Student: How does a nanobody grip a helical surface where greasy methionines and isoleucine lie among charged and polar side chains? The target is a bacterial DUF4124 domain-containing protein.

Target: MTNVNNPQPIIRWYRYYNSSGQPSLSSTITDQHLKYGYEALDRNMQVIKRVPPYSTESYARQKAKREAEAAKRQADINLRRTYGSVAQATAKRNQMLADMASRKTYLQTQLTGLQQMLGKDIAQAANYERQGKPVPAMLKKSITDNKKNVHEAQQNIQAINERQQQVIQQYDDILRRLKTM

Starting nanobody: EVQLLESGGGLVQPGGSLRLSCAASGRTLSTWPMGWFRQAPGKGREFVATIDWLLDKTYYGDSVKGRFTISRDNSKNTAYLQMNSLRAEDTAVYYCAAGVPLLLQPSSPGYYTYWGQGTQVTVSS

Modelled complex:
Amino acid sequence: MTNVNNPQPIIRWYRYYNSSGQPSLSSTITDQHLKYGYEALDRNMQVIKRVPPYSTESYARQKAKREAEAAKRQADINLRRTYGSVAQATAKRNQMLADMASRKTYLQTQLTGLQQMLGKDIAQAANYERQGKPVPAMLKKSITDNKKNVHEAQQNIQAINERQQQVIQQYDDILRRLKTM
Amino acid sequence: EVQLLESGGGLVQPGGSLRLSCAASGRTLSTWPMGWFRQAPGKGREFVATIDWLLDKTYYGDSVKGRFTISRDNSKNTAYLQMNSLRAEDTAVYYCAAGVPLLLQPSSPGYYTYWGQGTQVTVSS
């Protein structure tokens, strides 16, 4: 008796050919079927479908994916050991930023004092010049040294500003990663 | 409470190398200058090196320049002193120190608020 509505064939066997061209027949799919590719057969030994061999490139991609996932899991464990919870990482960031702000305030106070002292020395040098007198050597040295100290203080304040931005950006990434774990 | 713990000291032959570590606990110290001093028997405390990560500056004592390198790993709250080409005169107790700068000279012990207990380095044949 035949079905008039396109009956589905029944798979009875799976056949593969080894590297020597020898056939092997099984009622189940084995690792050798996956390795060499195989044919699904009906009870009359007619090929229902063909499945190609497992690709070495697909295997390499799957291996690389598993290795990347394992590396990510290890990186997440290390991140949590280093920074703790979201709350703990937030507290570390805030403490670092507060310490930097305090140090910047100290440097800004020093800079203001250096600029005031330099201004007084320059004014004194101008007074000597207006009177037709030579500027004392100690005053010239003070001006030169204080110009250098002002420049260094300005550079240090800028370095702190750059580090503050670096820490903000670093911790934004850390907190995002901790929140998605 | 902040604690500094030194490690990595020991006995080494002249010309050898050692790496000292100073792990900080109790708070994050990555934005604080951290450094090393040493004290040989019968001598005063001598400045060795300081790293200021925040300002991207390192400082070395004249007797160790070119031989010692200071570094830090902020993720571990730890500073390191790599000591190469060691000499007998490097024999001392090495102390880790950290501090908020109250003075302009990182070579001064008064610059530092926190001190470790020290680790012995002995350079001998």

Tutor: It has to cover the nonpolar patches without stranding the charges around them. Structures and outcomes here are all computed, so any change in binding is a prediction rather than a measurement. Numbering runs sequentially along each chain, with no antibody scheme. Each round alters the template, our best design so far.

Student: Round one is K57P, in the binder's CDR2. Lys57 makes a salt bridge with the target's Glu152 and a hydrogen bond to its Asn156.

Tutor: It scores far below the template, and no reliable pose emerges. Proline offers neither charge nor hydrogen-bond donor, and may also distort the loop.

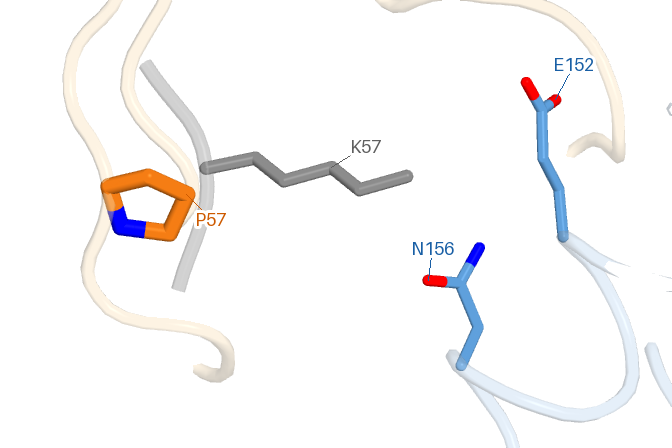
K57P beside the target's Glu152 and Asn156, with the old side chain gray, the new one orange and target residues blue. The close-ups each come from a single predicted structure, whose polar contacts are dashed; the description keeps to bonds found in a majority of the models.

Student: What about L54M? This CDR2 leucine lies against the target's Met100, Arg103, Ile160 and Arg163.

Tutor: The swap is predicted to be beneficial and joins the template. Met54 keeps those partners except Arg163, which now pairs with the binder's Asp56. The binder's Thr31 shifts from target Met100 to Asp99. An unbranched, flexible side chain perhaps fits this patch more comfortably.

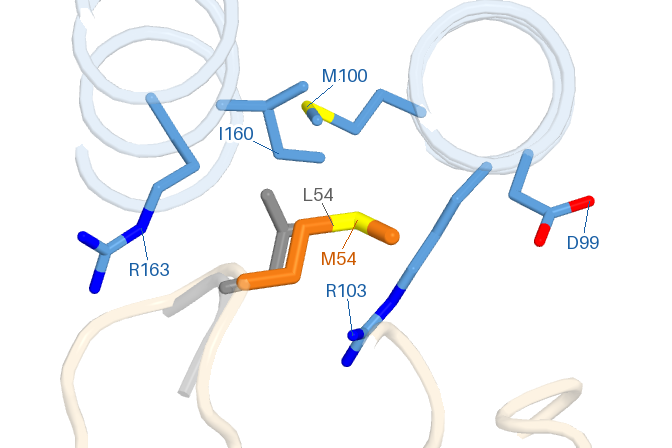
L54M with the target's Asp99, Met100, Arg103, Ile160 and Arg163.

Student: Next come D52T and D56E. These CDR2 aspartates form salt bridges with the target's Arg103 and Arg163, respectively.

Tutor: The pair scores far below the template, without a trustworthy pose. One swap removes a charge and the other extends its reach; either could be responsible.

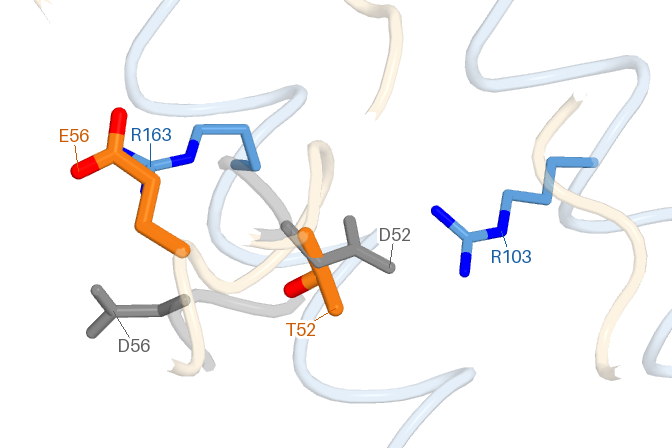
D52T and D56E laid onto the earlier design's pose, with the target's Arg103 and Arg163.

Student: And Y111H, in CDR3, where the tyrosine only grazes the target's Arg103?

Tutor: That is predicted to be neutral, so the template stays. His111 has no lasting target contact, but there was probably little to lose.

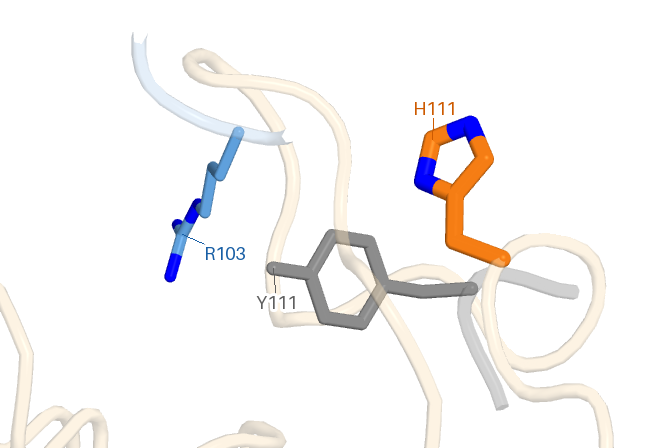
Y111H near the target's Arg103.

Student: In CDR1, Ser30 just brushes the target's Met96. What does S30Q do?

Tutor: It scores about level with the template and is not kept. The longer glutamine rests against Met96, apparently adding little by doing so.

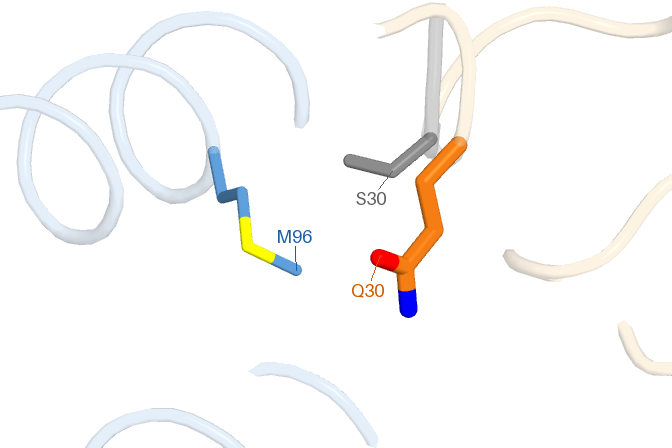
S30Q with the target's Met96.

Student: Suppose S30F comes with D52Q, altering that light touch on the target's Met96 and the salt bridge to its Arg103.

Tutor: Together they are predicted to be strongly deleterious. Phe30 lies on Met96, but Gln52 finds no stable partner. The binder's Arg27, Thr31 and Leu55 also lose their holds on target Asp99, Met96 and Arg103, respectively. The disturbance spans both loops and cannot be assigned to one swap.

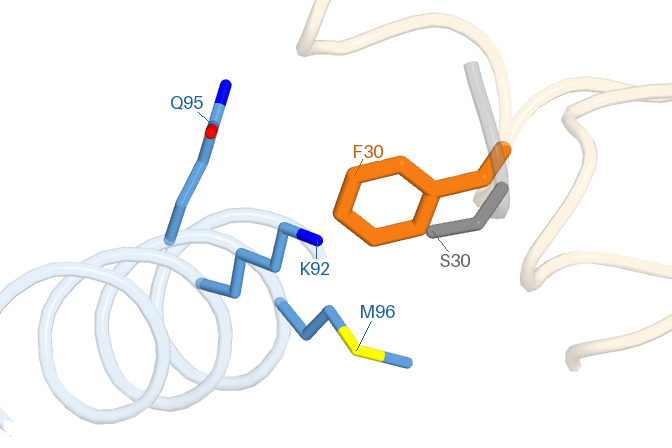
S30F with the target's Lys92, Gln95 and Met96.

Student: How does P101R fare? The CDR3 proline sits against the target's Arg103.

Tutor: It scores below the template. Arg101 settles on nothing, and the binder's Thr31 moves from target Asp99 to Met100. A long, positive side chain may be unwelcome beside the target's own arginine.

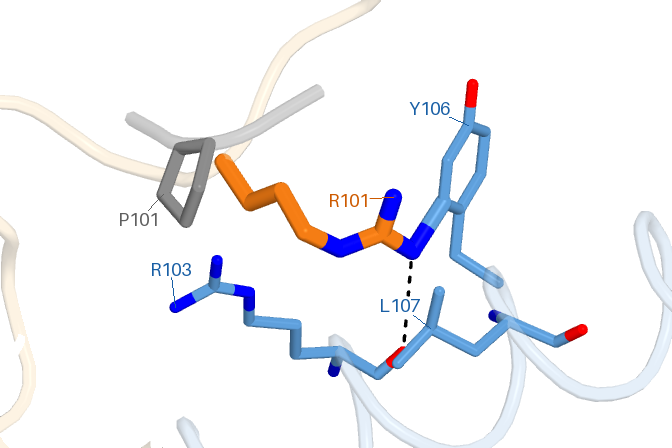
P101R with the target's Arg103, Tyr106 and Leu107.

Student: Now T28D with D52I. Thr28, in CDR1, has a backbone hydrogen bond with the target's Gln95, and Asp52 pairs with its Arg103.

Tutor: The combination is predicted to be neutral, leaving the template unchanged. Asp28 forms a salt bridge with the target's Lys92, while Ile52 has no regular partner. The binder's Met54 trades target Ile160 for Asp99, its Arg27 lets go of Asp99, and its Leu55 leaves Arg103. The new bridge may offset the losses, though the swaps are not separated here.

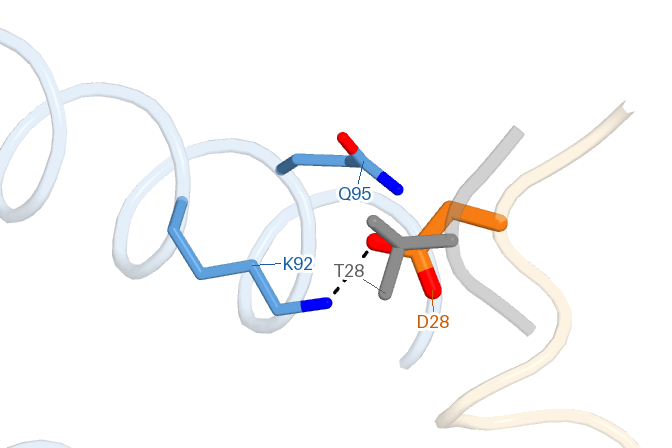
T28D with the target's Lys92 and Gln95.

Student: What of R27I plus Y111M? Arg27, in CDR1, bridges to the target's Asp99; Tyr111 skims its Arg103.

Tutor: This design scores well below the template. Neither new residue stays in touch with the target, and the binder's Trp53 stops packing against target Met100 and Arg163. Losing the charge pair is a plausible cause, but methionine's share is unknown.

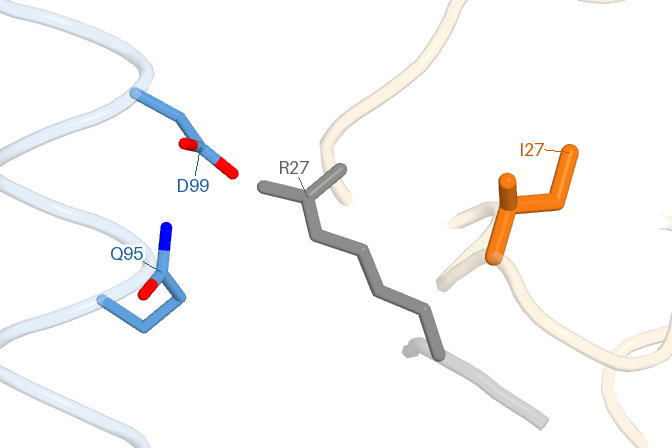
R27I with the target's Gln95 and Asp99.

Student: Then T31I with M54L. Thr31, in CDR1, lies on the target's Met96 and Asp99 and hydrogen-bonds to the latter. Met54 covers its Met100, Arg103 and Ile160.

Tutor: The prediction is strongly deleterious. Ile31 touches target Asp99 and Met100, with a backbone hydrogen bond to Arg103. Leu54 adds Arg163 again, and the binder's Asp56 loses that bridge. Leucine already scores below methionine in round two; removing the threonine hydroxyl may add to the cost.

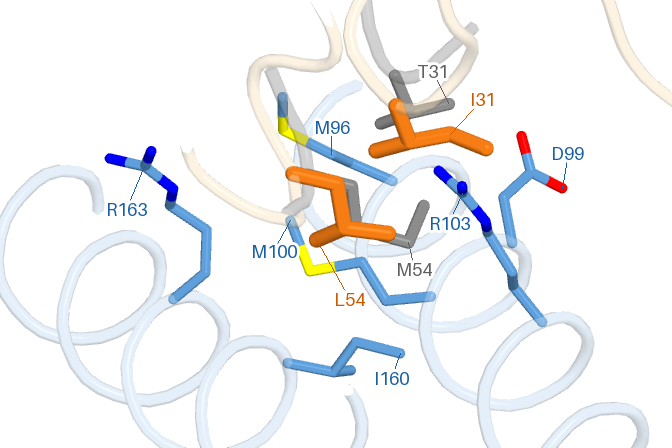
M54L and T31I with the target's Met96, Asp99, Met100, Arg103, Ile160 and Arg163.

Student: What if R27N and K57N come together? Arg27 pairs with the target's Asp99, and Lys57 with its Glu152 and Asn156.

Tutor: They score below the template. Neither asparagine keeps a target contact, and the binder's Thr31 no longer packs against Asp99. Short, neutral amides probably cannot stand in for long cations, though the individual costs are unclear.

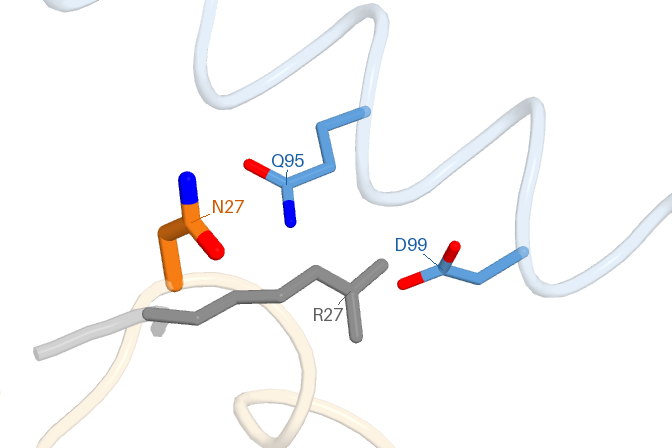
R27N with the target's Gln95 and Asp99.

Student: Leu55, in CDR2, nestles against the target's Arg103, Asn156 and Ile160. What happens with L55D?

Tutor: It is predicted to be severely deleterious, and the binder has no dependable placement. Despite the nearby arginine, this spot seems to need a nonpolar surface: burying a carboxylate against isoleucine means giving up its water.

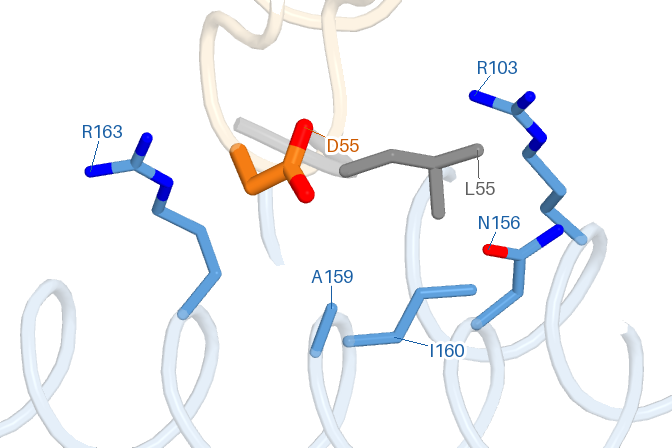
L55D laid onto the earlier design's pose, with the target's Arg103, Asn156, Ala159, Ile160 and Arg163.

Student: And K57T, replacing the lysine that reaches the target's Glu152 and Asn156?

Tutor: Threonine scores far below the template. It holds neither partner, and the binder shifts, separating its Trp53 from target Met100 and its Asp56 from Arg163. Like proline and asparagine, it lacks lysine's reach and charge, which suggests that those help position the loop.

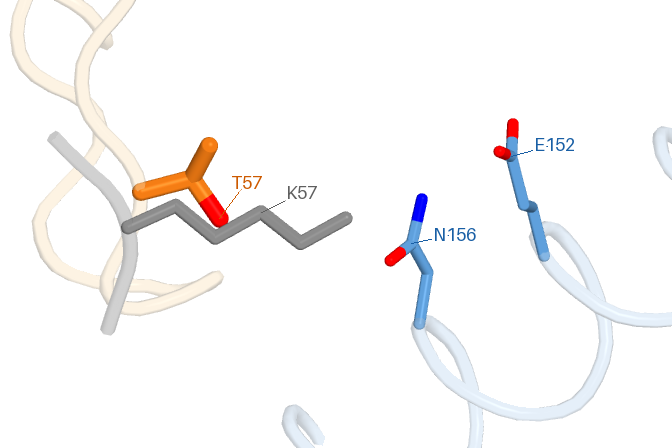
K57T with the target's Glu152 and Asn156.

Student: What does D52V do by itself? The aspartate is paired with the target's Arg103.

Tutor: It is predicted to be strongly deleterious, with no convincing pose. Every replacement here removes the charge, so that pairing probably matters. Still, isoleucine alongside T28D comes out neutral, so the requirement is not absolute.

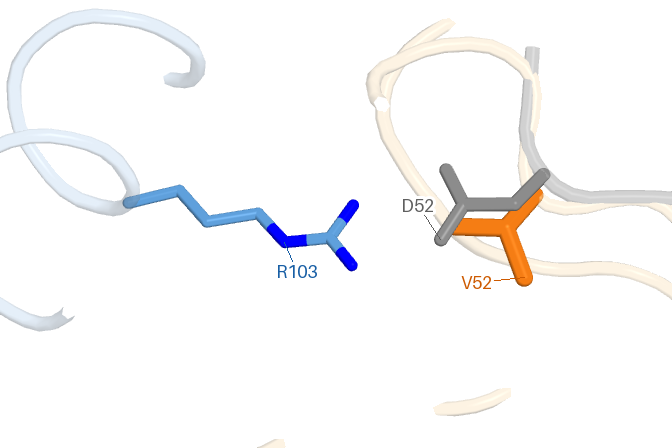
D52V laid onto the earlier design's pose, with the target's Arg103.

Student: Consider P33E, in CDR1. The proline makes only glancing contact with the target's Arg103.

Tutor: The variant scores far below the template. Glu33 forms no lasting bridge. The binder's Ser30 settles against target Met96, while its Arg27 loses Asp99. These contacts hardly explain so large a drop; proline may be shaping the loop.

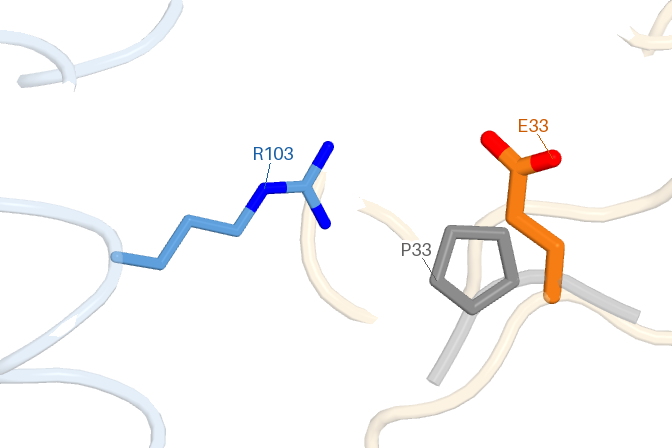
P33E near the target's Arg103.

Student: How about T31V with D56G? Thr31 touches the target's Met96 and hydrogen-bonds to its Asp99, and Asp56 bridges to its Arg163.

Tutor: That pair is predicted to be deleterious. Val31 lies against target Met96, Asp99 and Met100 but lacks the hydrogen bond. Gly56 scarcely reaches Arg163, and the binder's Trp53 leaves Met96. Either polar loss could matter, as could glycine's flexibility.

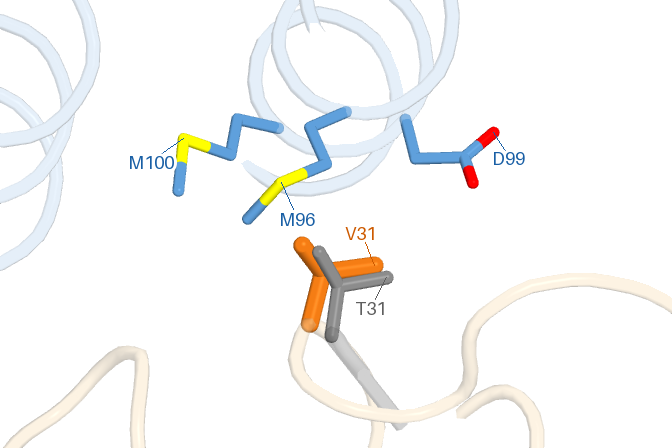
T31V with the target's Met96, Asp99 and Met100.

Student: Now T28D with S30Q. Thr28 has its backbone bond to the target's Gln95, and Ser30 lightly touches its Met96.

Tutor: This scores above the template and replaces it. Asp28 forms a salt bridge with the target's Lys92, and Gln30 hydrogen-bonds to the same lysine, although the binder's Asp56 loses Arg163. Since S30Q alone is neutral, Asp28 appears to contribute, but whether it needs the glutamine is unknown.

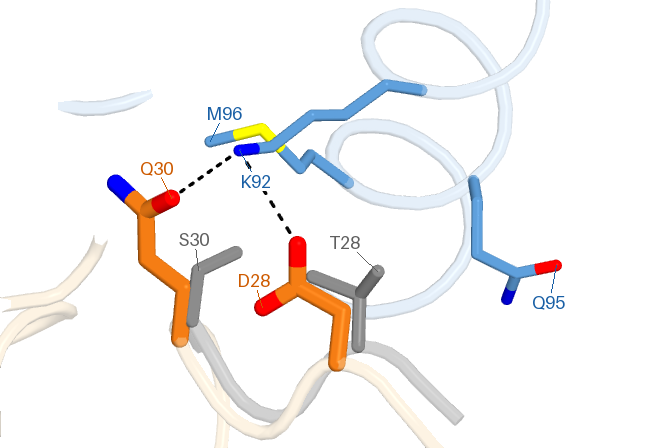
S30Q and T28D with the target's Lys92, Gln95 and Met96.

Student: On that template, what about P101V, where the proline rests against the target's Arg103?

Tutor: It scores about the same and is not adopted. Val101 has no persistent target contact. Proline's packing thus seems dispensable, and arginine's earlier penalty more likely reflects its charge or size.

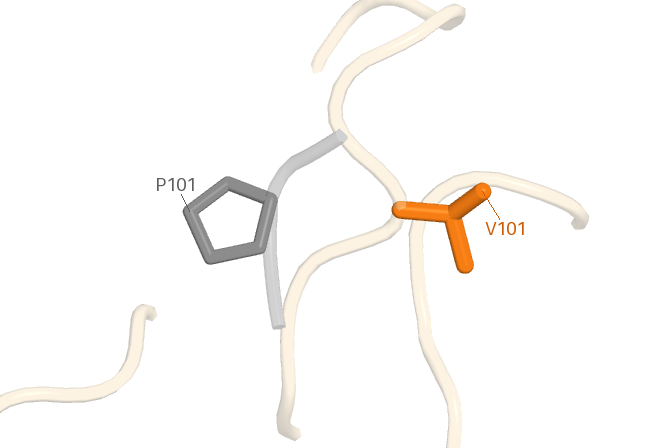
P101V, with the old binder laid onto the new pose and no target residue close enough to draw.

Student: Which design comes out best overall?

Tutor: The one carrying T28D, S30Q and L54M. It scores far above the start, with moderate confidence in the predicted interface.

Final nanobody: EVQLLESGGGLVQPGGSLRLSCAASGRDLQTWPMGWFRQAPGKGREFVATIDWMLDKTYYGDSVKGRFTISRDNSKNTAYLQMNSLRAEDTAVYYCAAGVPLLLQPSSPGYYTYWGQGTQVTVSS

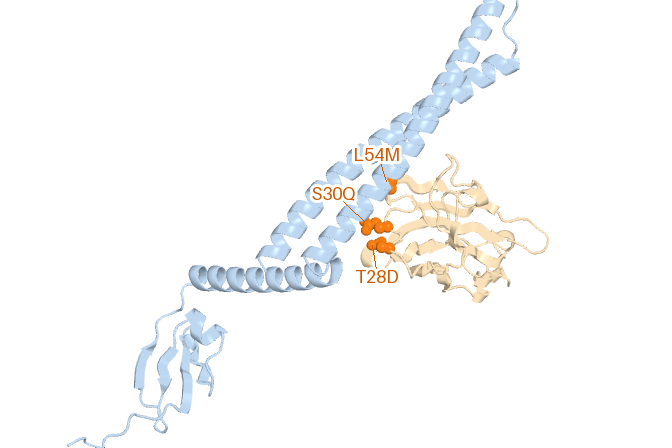
The whole final complex, with the target pale blue, the binder pale orange and side chains that differ from the start as orange spheres.

Student: So what does this target want from a binder?

Tutor: The predictions favor a nonpolar CDR2 center with matched charges around it. The binder's Met54 and Leu55 cover the target's Met100, Arg103 and Ile160 between them. Its Trp53, never swapped, spans target Met96, Met100, Arg163 and Val167.

Around that center, they favor binder Asp52 facing target Arg103, and a long cation at binder position 57, although in the final model Lys57 retains only its hydrogen bond to target Asn156. In CDR1, Asp28 and Gln30 together engage the target's Lys92. Arg27 and the hydroxyl of Thr31 suit its Asp99, though both are only ever replaced alongside another swap.

In the binder's CDR3, valine at 101 and histidine at 111 are tolerated. The predictions argue against arginine at 101, short uncharged residues at 57, removing the charge at 52, and acids at 33 or 55, however close the target's Arg103 lies.